# Designing a minibinder for Brevibacterium McjB

The target is the microcin J25-processing protein McjB C-terminal domain-containing protein from Brevibacterium.

Target sequence: MVVPRPSFNGGIIRRVRTLVTIGSAKLLATRRPATIEKILRRVAVRCRPATAESSLSLRRDVEALSVTCAGEGCLPRSIAICLLSAQAGLRWPTWKTGVTLEPFRAHAWVECGDKPIGEPKDFRAGDYLVTIEIGAGRDW

Starting binder sequence: QKFFEHPSPKEKEVFRTLLKQYDDAKEGSDEKEQAEKDMKDAYAYFGGKGDPSPEEIAELFREAVAN

The two are predicted to dock like this:
């Protein structure tokens, strides 16, 4: 069942910044996994951990402004959350990619304190073989 | 151009599992169709290009696991 998109609750400047960042995330999402990882690690190294509350708020903003990111576009969604978090104050939720087998499914998401942010209630991170994990590079 | 020269142990496990599902599945079965789809999805996820046949993907996975 598809969850309805949230409404965007920011001003015009924040809307434009968010749309530009979503576009950048979509472009980055077309690159090879190694390239995505390299770029995201370069950003994360300067950041402190994000809070769950702020990360969920950013997820809602991304879903409000992008149909793809509200639905099946987990990769650009997760990248956009991280890039927006970095812009908002050098904060970074842990970015993860992983796969299941039988059937093969790939997913990308973010975590704060080992808790997935904004995923469905039945999402179990433990079902995934984590292939990339990028945490904040600074403790604060 | 090589598909995946140096997979990690976890990545090799993925390729081996997909190959086993493909090789074990009965021709013409729903299981074979799903195994083919899963291999195609994994190929794309790990950066594969083009639209190779399932058997071509299987050979690429066999090569990757052997390295």
């Amino acid at each position: 069942m598809v969850v309805p998109r949230p409404s965007f609750n920011g001003g015009i400047i924040r809307r434009v910044r968010t749309l530009v960042t979503i576009g950048s995330a979509k472009l980055l999402a077309t690159r090879r996994p190694a390239t995505i990882e390299k770029i995201l690690r370069r950003v994360a190294v300067r950041c402190r951990p994000a809070t769950a509350e702020s990360s969920l708020s950013l997820r809602r903003d991304v879903e409000a402004l992008s149909v793809t990111c509200a639905g099946e576009g987990c990769l650009p969604r997760s990248i956009a959350i991280c890039l927006l978090s970095a812009q908002a104050g050098l904060r970074w939720p842990t970015w993860k990619t992983g796969v299941t087998l039988e059937p093969f499914r790939a997913h990308a998401w973010v975590e704060c304190g080992d808790k997935p942010i904004g995923e469905p209630k039945d999402f179990r991170a433990g079902d995934y073989l984590v292939t990339i994990e990028i945490g904040a590079g600074r403790d604060w | 151009q090589k598909f995946f020269e140096h997979p990690s142990p976890k990545e090799k496990e993925v390729f081996r599992t997909l190959l086993k599902q493909y090789d074990d599945a009965k021709e013409g079965s729903d299981e074979k169709e799903q195994a083919e789809k899963d291999m195609k999805d994994a190929y794309a996820y790990f950066g594969g290009k083009g639209d190779p046949s399932p058997e071509e993907i299987a050979e690429l996975f066999r090569e990757a696991v052997a390295n």

Every structure and binding outcome described here is a computational prediction, not a measurement.

## The periphery and the two contact helices

Q: What happens when the binder takes Phe4 to Leu, Ser8 to Thr, Lys26 to Glu and Leu60 to Met?

A: The mutant ranks about level with the starting design, which is kept. These positions lie in loops and the third helix, and none has a lasting contact with the target before or after.

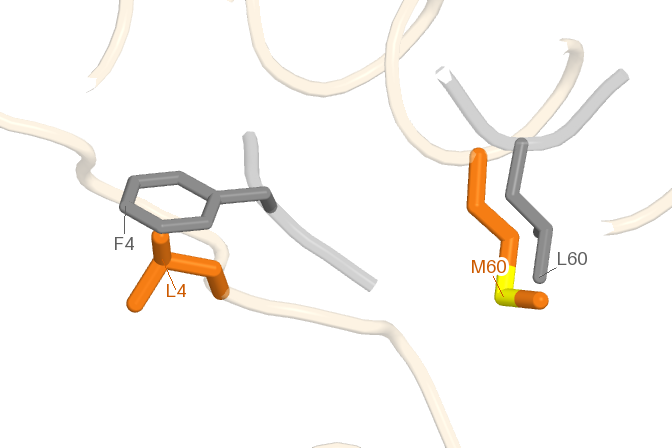
Phe4 to Leu and Leu60 to Met, with old side chains gray and new ones orange; target residues, otherwise blue, are too distant to appear. Only one of the repeated predictions is pictured each time, with dashes for its possible hydrogen bonds; some don't hold up in repeat predictions, and the text doesn't count them.

Q: What about Val14 to Met, Leu18 to Met, Tyr45 to Ala and Phe46 to Ile?

A: This mutant ranks far worse and cannot be placed reliably on the target. Originally, Val14 and Leu18 in the first helix rest against target Leu101. Tyr45 in the second helix covers target Val99, Phe104 and Ala106 and hydrogen-bonds to Thr97 and Thr131. Losing that ring is plausibly costly, though the other substitutions may contribute.

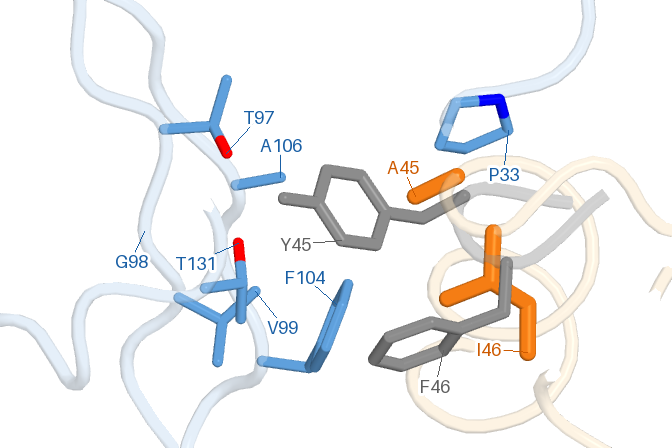
Tyr45 to Ala and Phe46 to Ile, overlaid on the earlier pose beside target Val99, Phe104 and Ala106.

Q: How does Ala42 to Phe with Phe46 to Tyr fare?

A: It underperforms in silico, and its placement is uncertain. The binder's small Ala42 sits directly against target Phe104, so a ring there may cause crowding. Phe46 has no consistent target contact to lose.

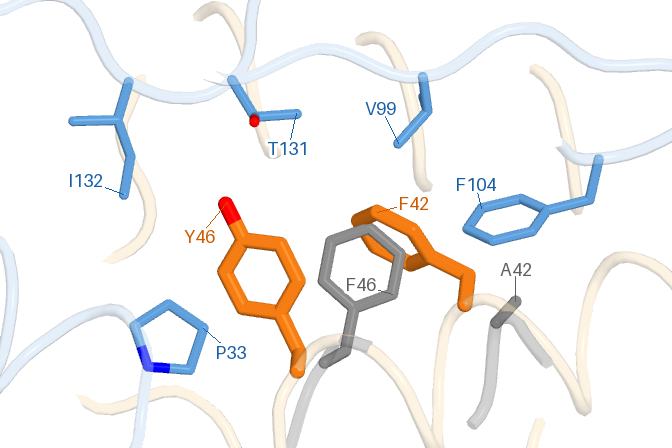
Ala42 to Phe and Phe46 to Tyr near target Pro33, Val99 and Phe104.

Q: What comes of Thr17 to Ile, Ser29 to Gly, Asp41 to Lys and Tyr45 to Phe?

A: The ranking hardly moves, so the starting design stays. Ile17 still meets target Leu101, Lys41 still meets target Phe104 despite the reversed charge, and binder position 29 remains outside the interface. Phe45 keeps the tyrosine's packing without its hydrogen bonds, suggesting that the ring matters more than the hydroxyl.

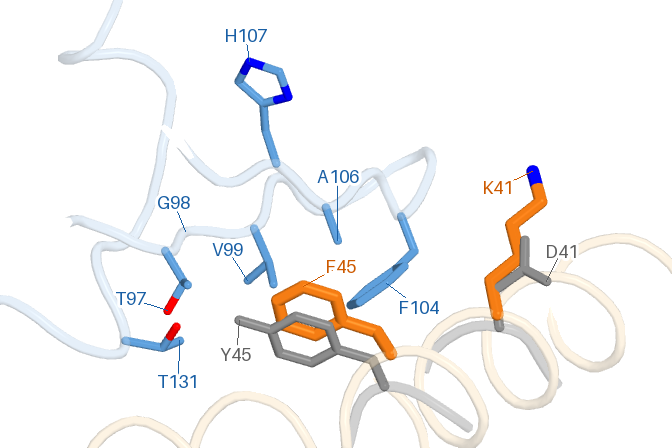
Tyr45 to Phe and Asp41 to Lys near target Thr97, Val99 and Phe104.

Q: And Thr17 to Trp, Asp38 to Lys, Tyr45 to Trp and Phe46 to Tyr?

A: The mutant ranks worse, with no dependable binding arrangement. Asp38, in the second helix, normally lies against target Pro103 and Phe104 and hydrogen-bonds to the latter's backbone. A lysine side chain cannot accept such a bond, which is one possible cause among the four substitutions.

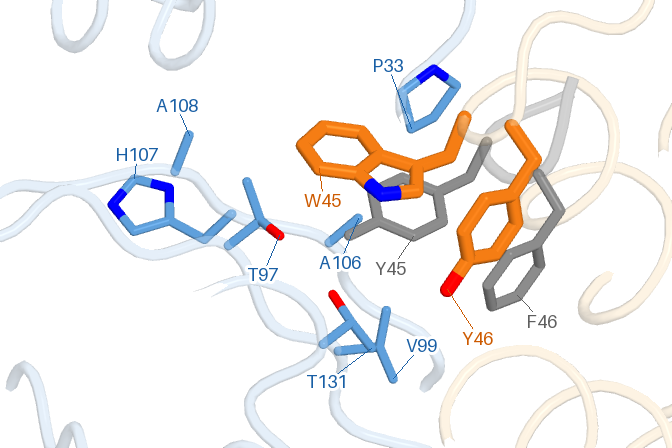
Tyr45 to Trp and Phe46 to Tyr near target Pro33, Thr97 and His107.

Q: What do Glu13 to Ile, Arg16 to Glu, Gln21 to Arg and Tyr45 to Phe do?

A: The modelled interaction gets much stronger, and all four substitutions carry forward in the best design so far. Where Gln21 hydrogen-bonds to target Glu102, Arg21 lies along that acidic residue and bonds to the backbone of target Leu101. Ile13 grazes the same leucine, Glu16 makes no lasting contact, and the unchanged Lys10 now reaches target Leu129.

Phe45 keeps the ring contacts, as it does in an earlier mutant that brings no gain. The positive charge of Arg21 is therefore an attractive explanation, though it is not tested alone.

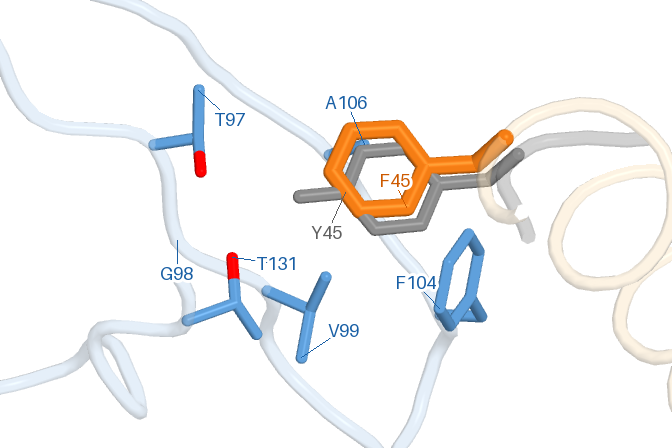
Tyr45 to Phe near target Val99, Phe104 and Ala106.

## Around target Phe104

Q: How does this design respond to Leu18 to Ala and Asp38 to Asn?

A: It ranks far worse and loses its well-defined placement. Leu18 and Asp38 meet target Phe104 from different helices. Alanine removes hydrophobic surface, while neutral asparagine may make a poorer partner for the target backbone.

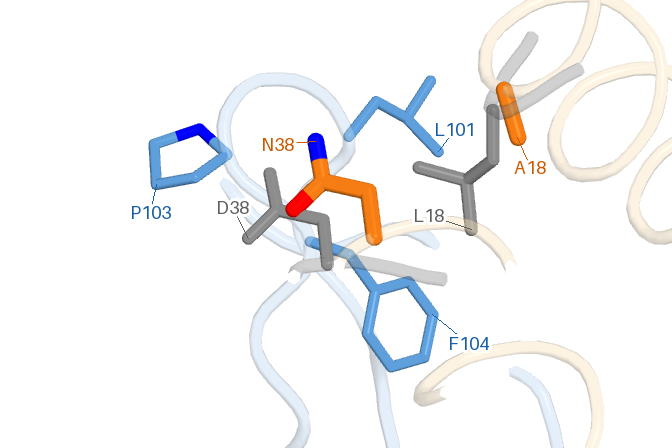
Asp38 to Asn and Leu18 to Ala near target Leu101, Pro103 and Phe104.

Q: What follows from Ala42 to Asp and Phe45 to Tyr?

A: The mutant underperforms heavily in silico. The binder sits differently, and neither position keeps its contact with target Phe104 or finds another partner. Since tyrosine fits in the starting design, the likelier problem is the charge of Asp42 beside a nonpolar ring.

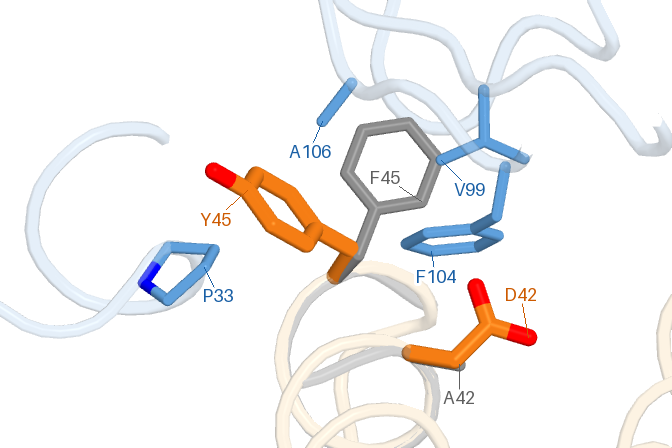
Phe45 to Tyr and Ala42 to Asp near target Val99 and Phe104, with the old binder overlaid on the new pose.

Q: What about Lys10 to His, Asp38 to Arg, Asp41 to Tyr and Ala42 to Leu?

A: This ranks far worse and yields no trustworthy complex. Three binder residues around target Phe104 grow at once, probably crowding it. Replacing Lys10 also endangers its contact with target Leu129 and its hydrogen bond to the target's Val130 backbone.

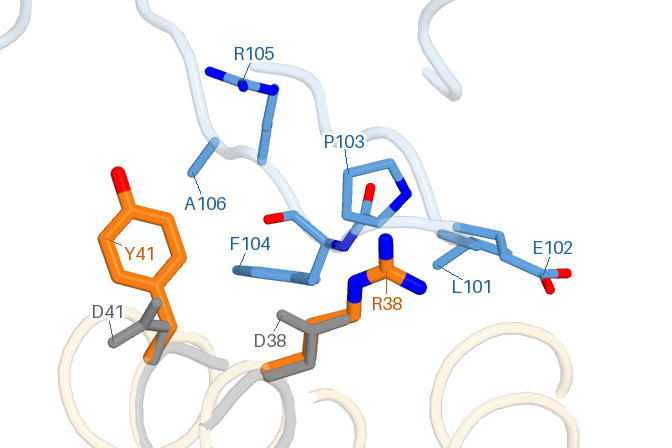
Asp38 to Arg and Asp41 to Tyr, overlaid on the earlier pose beside target Pro103, Phe104 and Arg105.

## The target's strands and neighbouring loop

Q: How does Lys10 to Ser with Phe45 to Trp fare?

A: It greatly outperforms the best design so far in silico and replaces it. Trp45 keeps target Phe104 and Ala106, leaves Val99, and extends to Cys74, Thr97 and His107. Binder Phe46 now also touches target Phe104. Ser10 stays against target Leu129 but loses the backbone bond.

The larger indole ring probably fills this surface better, although the serine may contribute. The earlier mutant containing Trp45 ranks worse, so any benefit seems to depend on the surrounding residues.

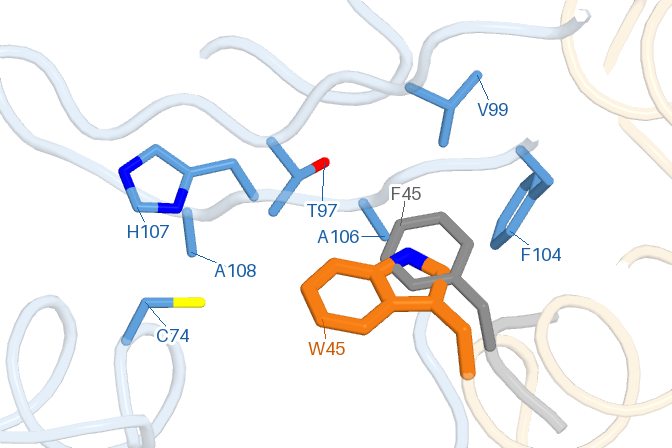
Phe45 to Trp near target Cys74, Thr97, Phe104 and His107.

Q: What is the effect of Ser10 to Tyr and Arg21 to Lys?

A: The modelled interaction gets weaker. Tyr10 still touches target Leu129, and binder Phe46 gains target Pro33. Lys21 keeps the bond to the target's Leu101 backbone but no longer lies along Glu102, hinting that arginine's shape matters as well as its charge.

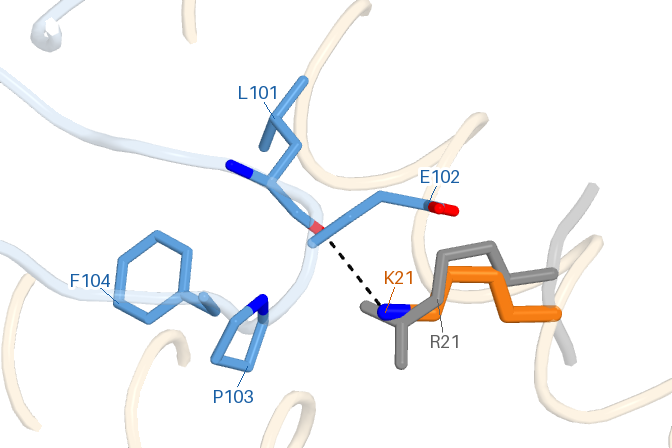
Arg21 to Lys near target Leu101 and Glu102.

Q: And Arg21 to Glu with Trp45 to Phe?

A: The pair ranks far worse. Glu21 loses the backbone bond and brings a negative charge close to target Glu102, where repulsion is expected. Phe45 returns to the smaller target patch of Val99, Phe104 and Ala106. Binder Leu18 and Phe46 both let go of target Phe104, with Phe46 touching target Thr131 instead.

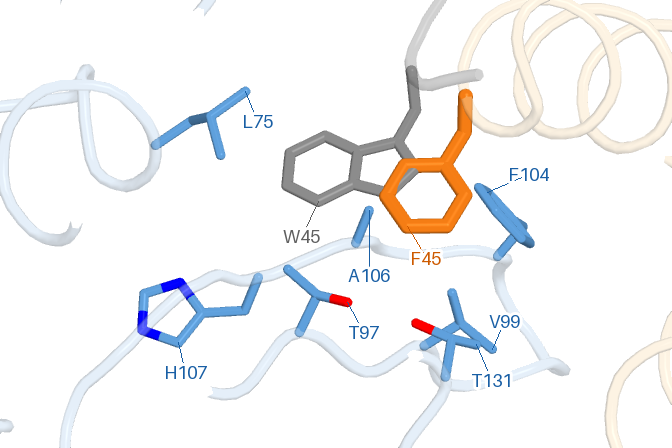
Trp45 to Phe near target Thr97, Val99 and Phe104.

Q: What happens with Asp38 to Asn and Trp45 to Tyr?

A: The modelled interaction gets much weaker. Asn38 keeps the aspartate's contacts and adds a hydrogen bond to target Glu102. Tyr45, however, misses target Cys74, Thr97 and His107, and binder Leu18 parts from target Phe104. The contacts point to the smaller ring, but both mutants containing Asn38 do badly, so the lost charge may matter too.

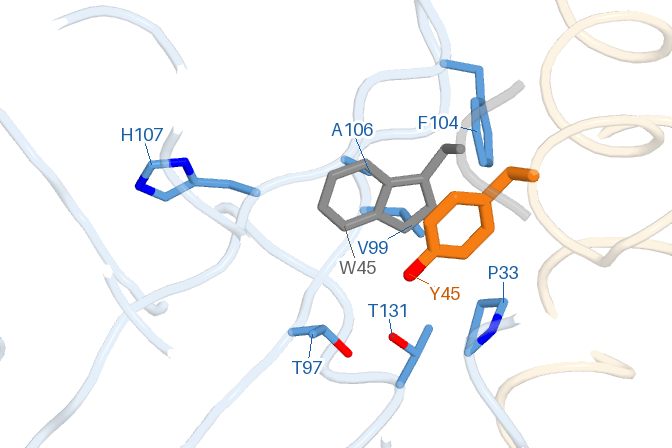
Trp45 to Tyr near target Val99, Phe104 and Ala106.

Q: What do Ser10 to Asn, Thr17 to Phe, Ala42 to Val and Phe46 to Leu do?

A: The mutant underperforms by a wide margin in silico, and its position is unresolved. Beforehand, Ser10 touches target Leu129, Thr17 touches target Leu101, and Ala42 and Phe46 share target Phe104. Branched valine may be too bulky at position 42, but the contacts cannot settle the cause.

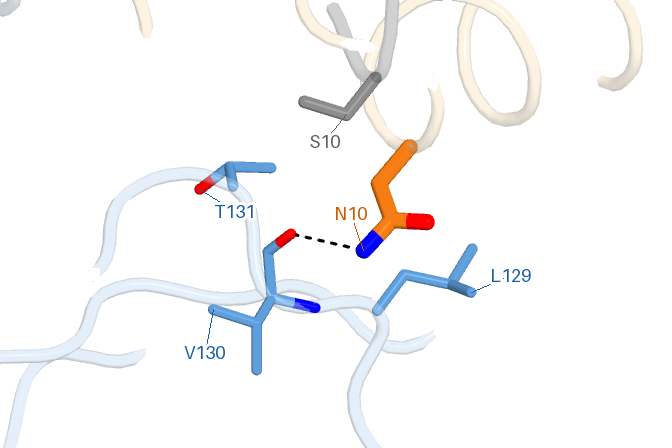
Ser10 to Asn near target Leu129, Val130 and Thr131.

## The second helix and the rim

Q: How about Lys37 to Glu, Trp45 to Phe, Lys49 to His and Leu60 to Glu?

A: This combination ranks far worse. Phe45 again covers less of the target than tryptophan, and His49, in a binder loop, loses the lysine's hydrogen bond to the backbone of target Thr30. Binder positions 37 and 60 stay outside the interface, making them less likely causes.

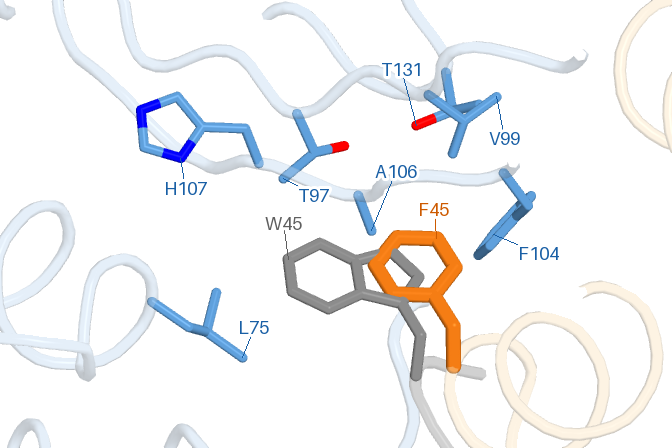
Trp45 to Phe near target Val99, Ala106 and His107.

Q: What comes of Lys2 to Glu and Gln34 to Lys?

A: The modelled interaction is essentially unchanged, and neither substitution is kept. Binder position 2 only brushes target Arg32 with either charge, and Lys34 gives up a faint contact with target Pro103. Such marginal contacts appear to count for little.

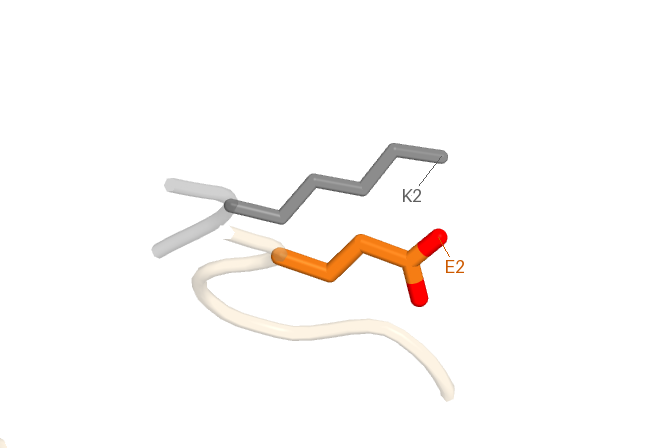
Lys2 to Glu, with no target residue near enough to be drawn.

Q: What is the effect of Gln34 to Phe and Trp45 to Ser?

A: The mutant ranks far worse. Phe34 finds no lasting partner, and Ser45 retains only target Phe104. Binder Phe46 picks up target Thr131, which apparently cannot make up for the missing indole.

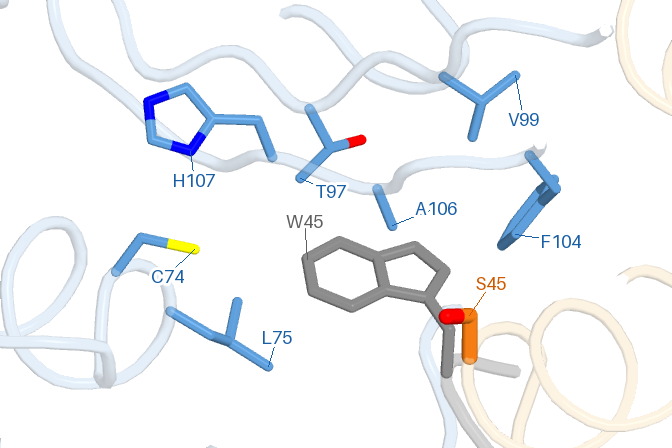
Trp45 to Ser near target Cys74, Thr97, Phe104 and His107.

## The interface as a whole

The best design overall combines Lys10 to Ser, Glu13 to Ile, Arg16 to Glu, Gln21 to Arg and Tyr45 to Trp. It ranks far better than the start, and its interface is confidently predicted.

Final binder sequence: QKFFEHPSPSEKIVFETLLKRYDDAKEGSDEKEQAEKDMKDAYAWFGGKGDPSPEEIAELFREAVAN

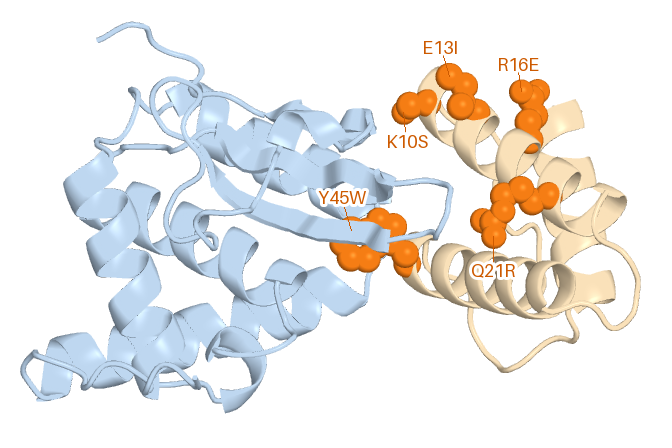
The final complex, with the target pale blue, the binder pale orange and side chains that differ from the start as orange spheres.

The predictions favor a binder that surrounds target Phe104 with hydrophobic Leu18 and Phe46, a small Ala42, and an Asp38 that bonds to the target backbone. In that setting they prefer tryptophan at position 45, reaching across the target's strands to Cys74, and arginine at 21, beside target Leu101 and Glu102. Binder Val14 and Thr17 cover target Leu101, Asp41 borders target Phe104, and Ser10 and Lys49 add contacts with target Leu129 and Thr30.

The predictions disfavor larger or charged residues at binder position 42, replacements for Asp38 or Leu18, an acid at 21, and smaller side chains in place of Trp45. Mutants confined to the periphery make little difference. Because every mutant combines substitutions, each single-position preference remains an inference.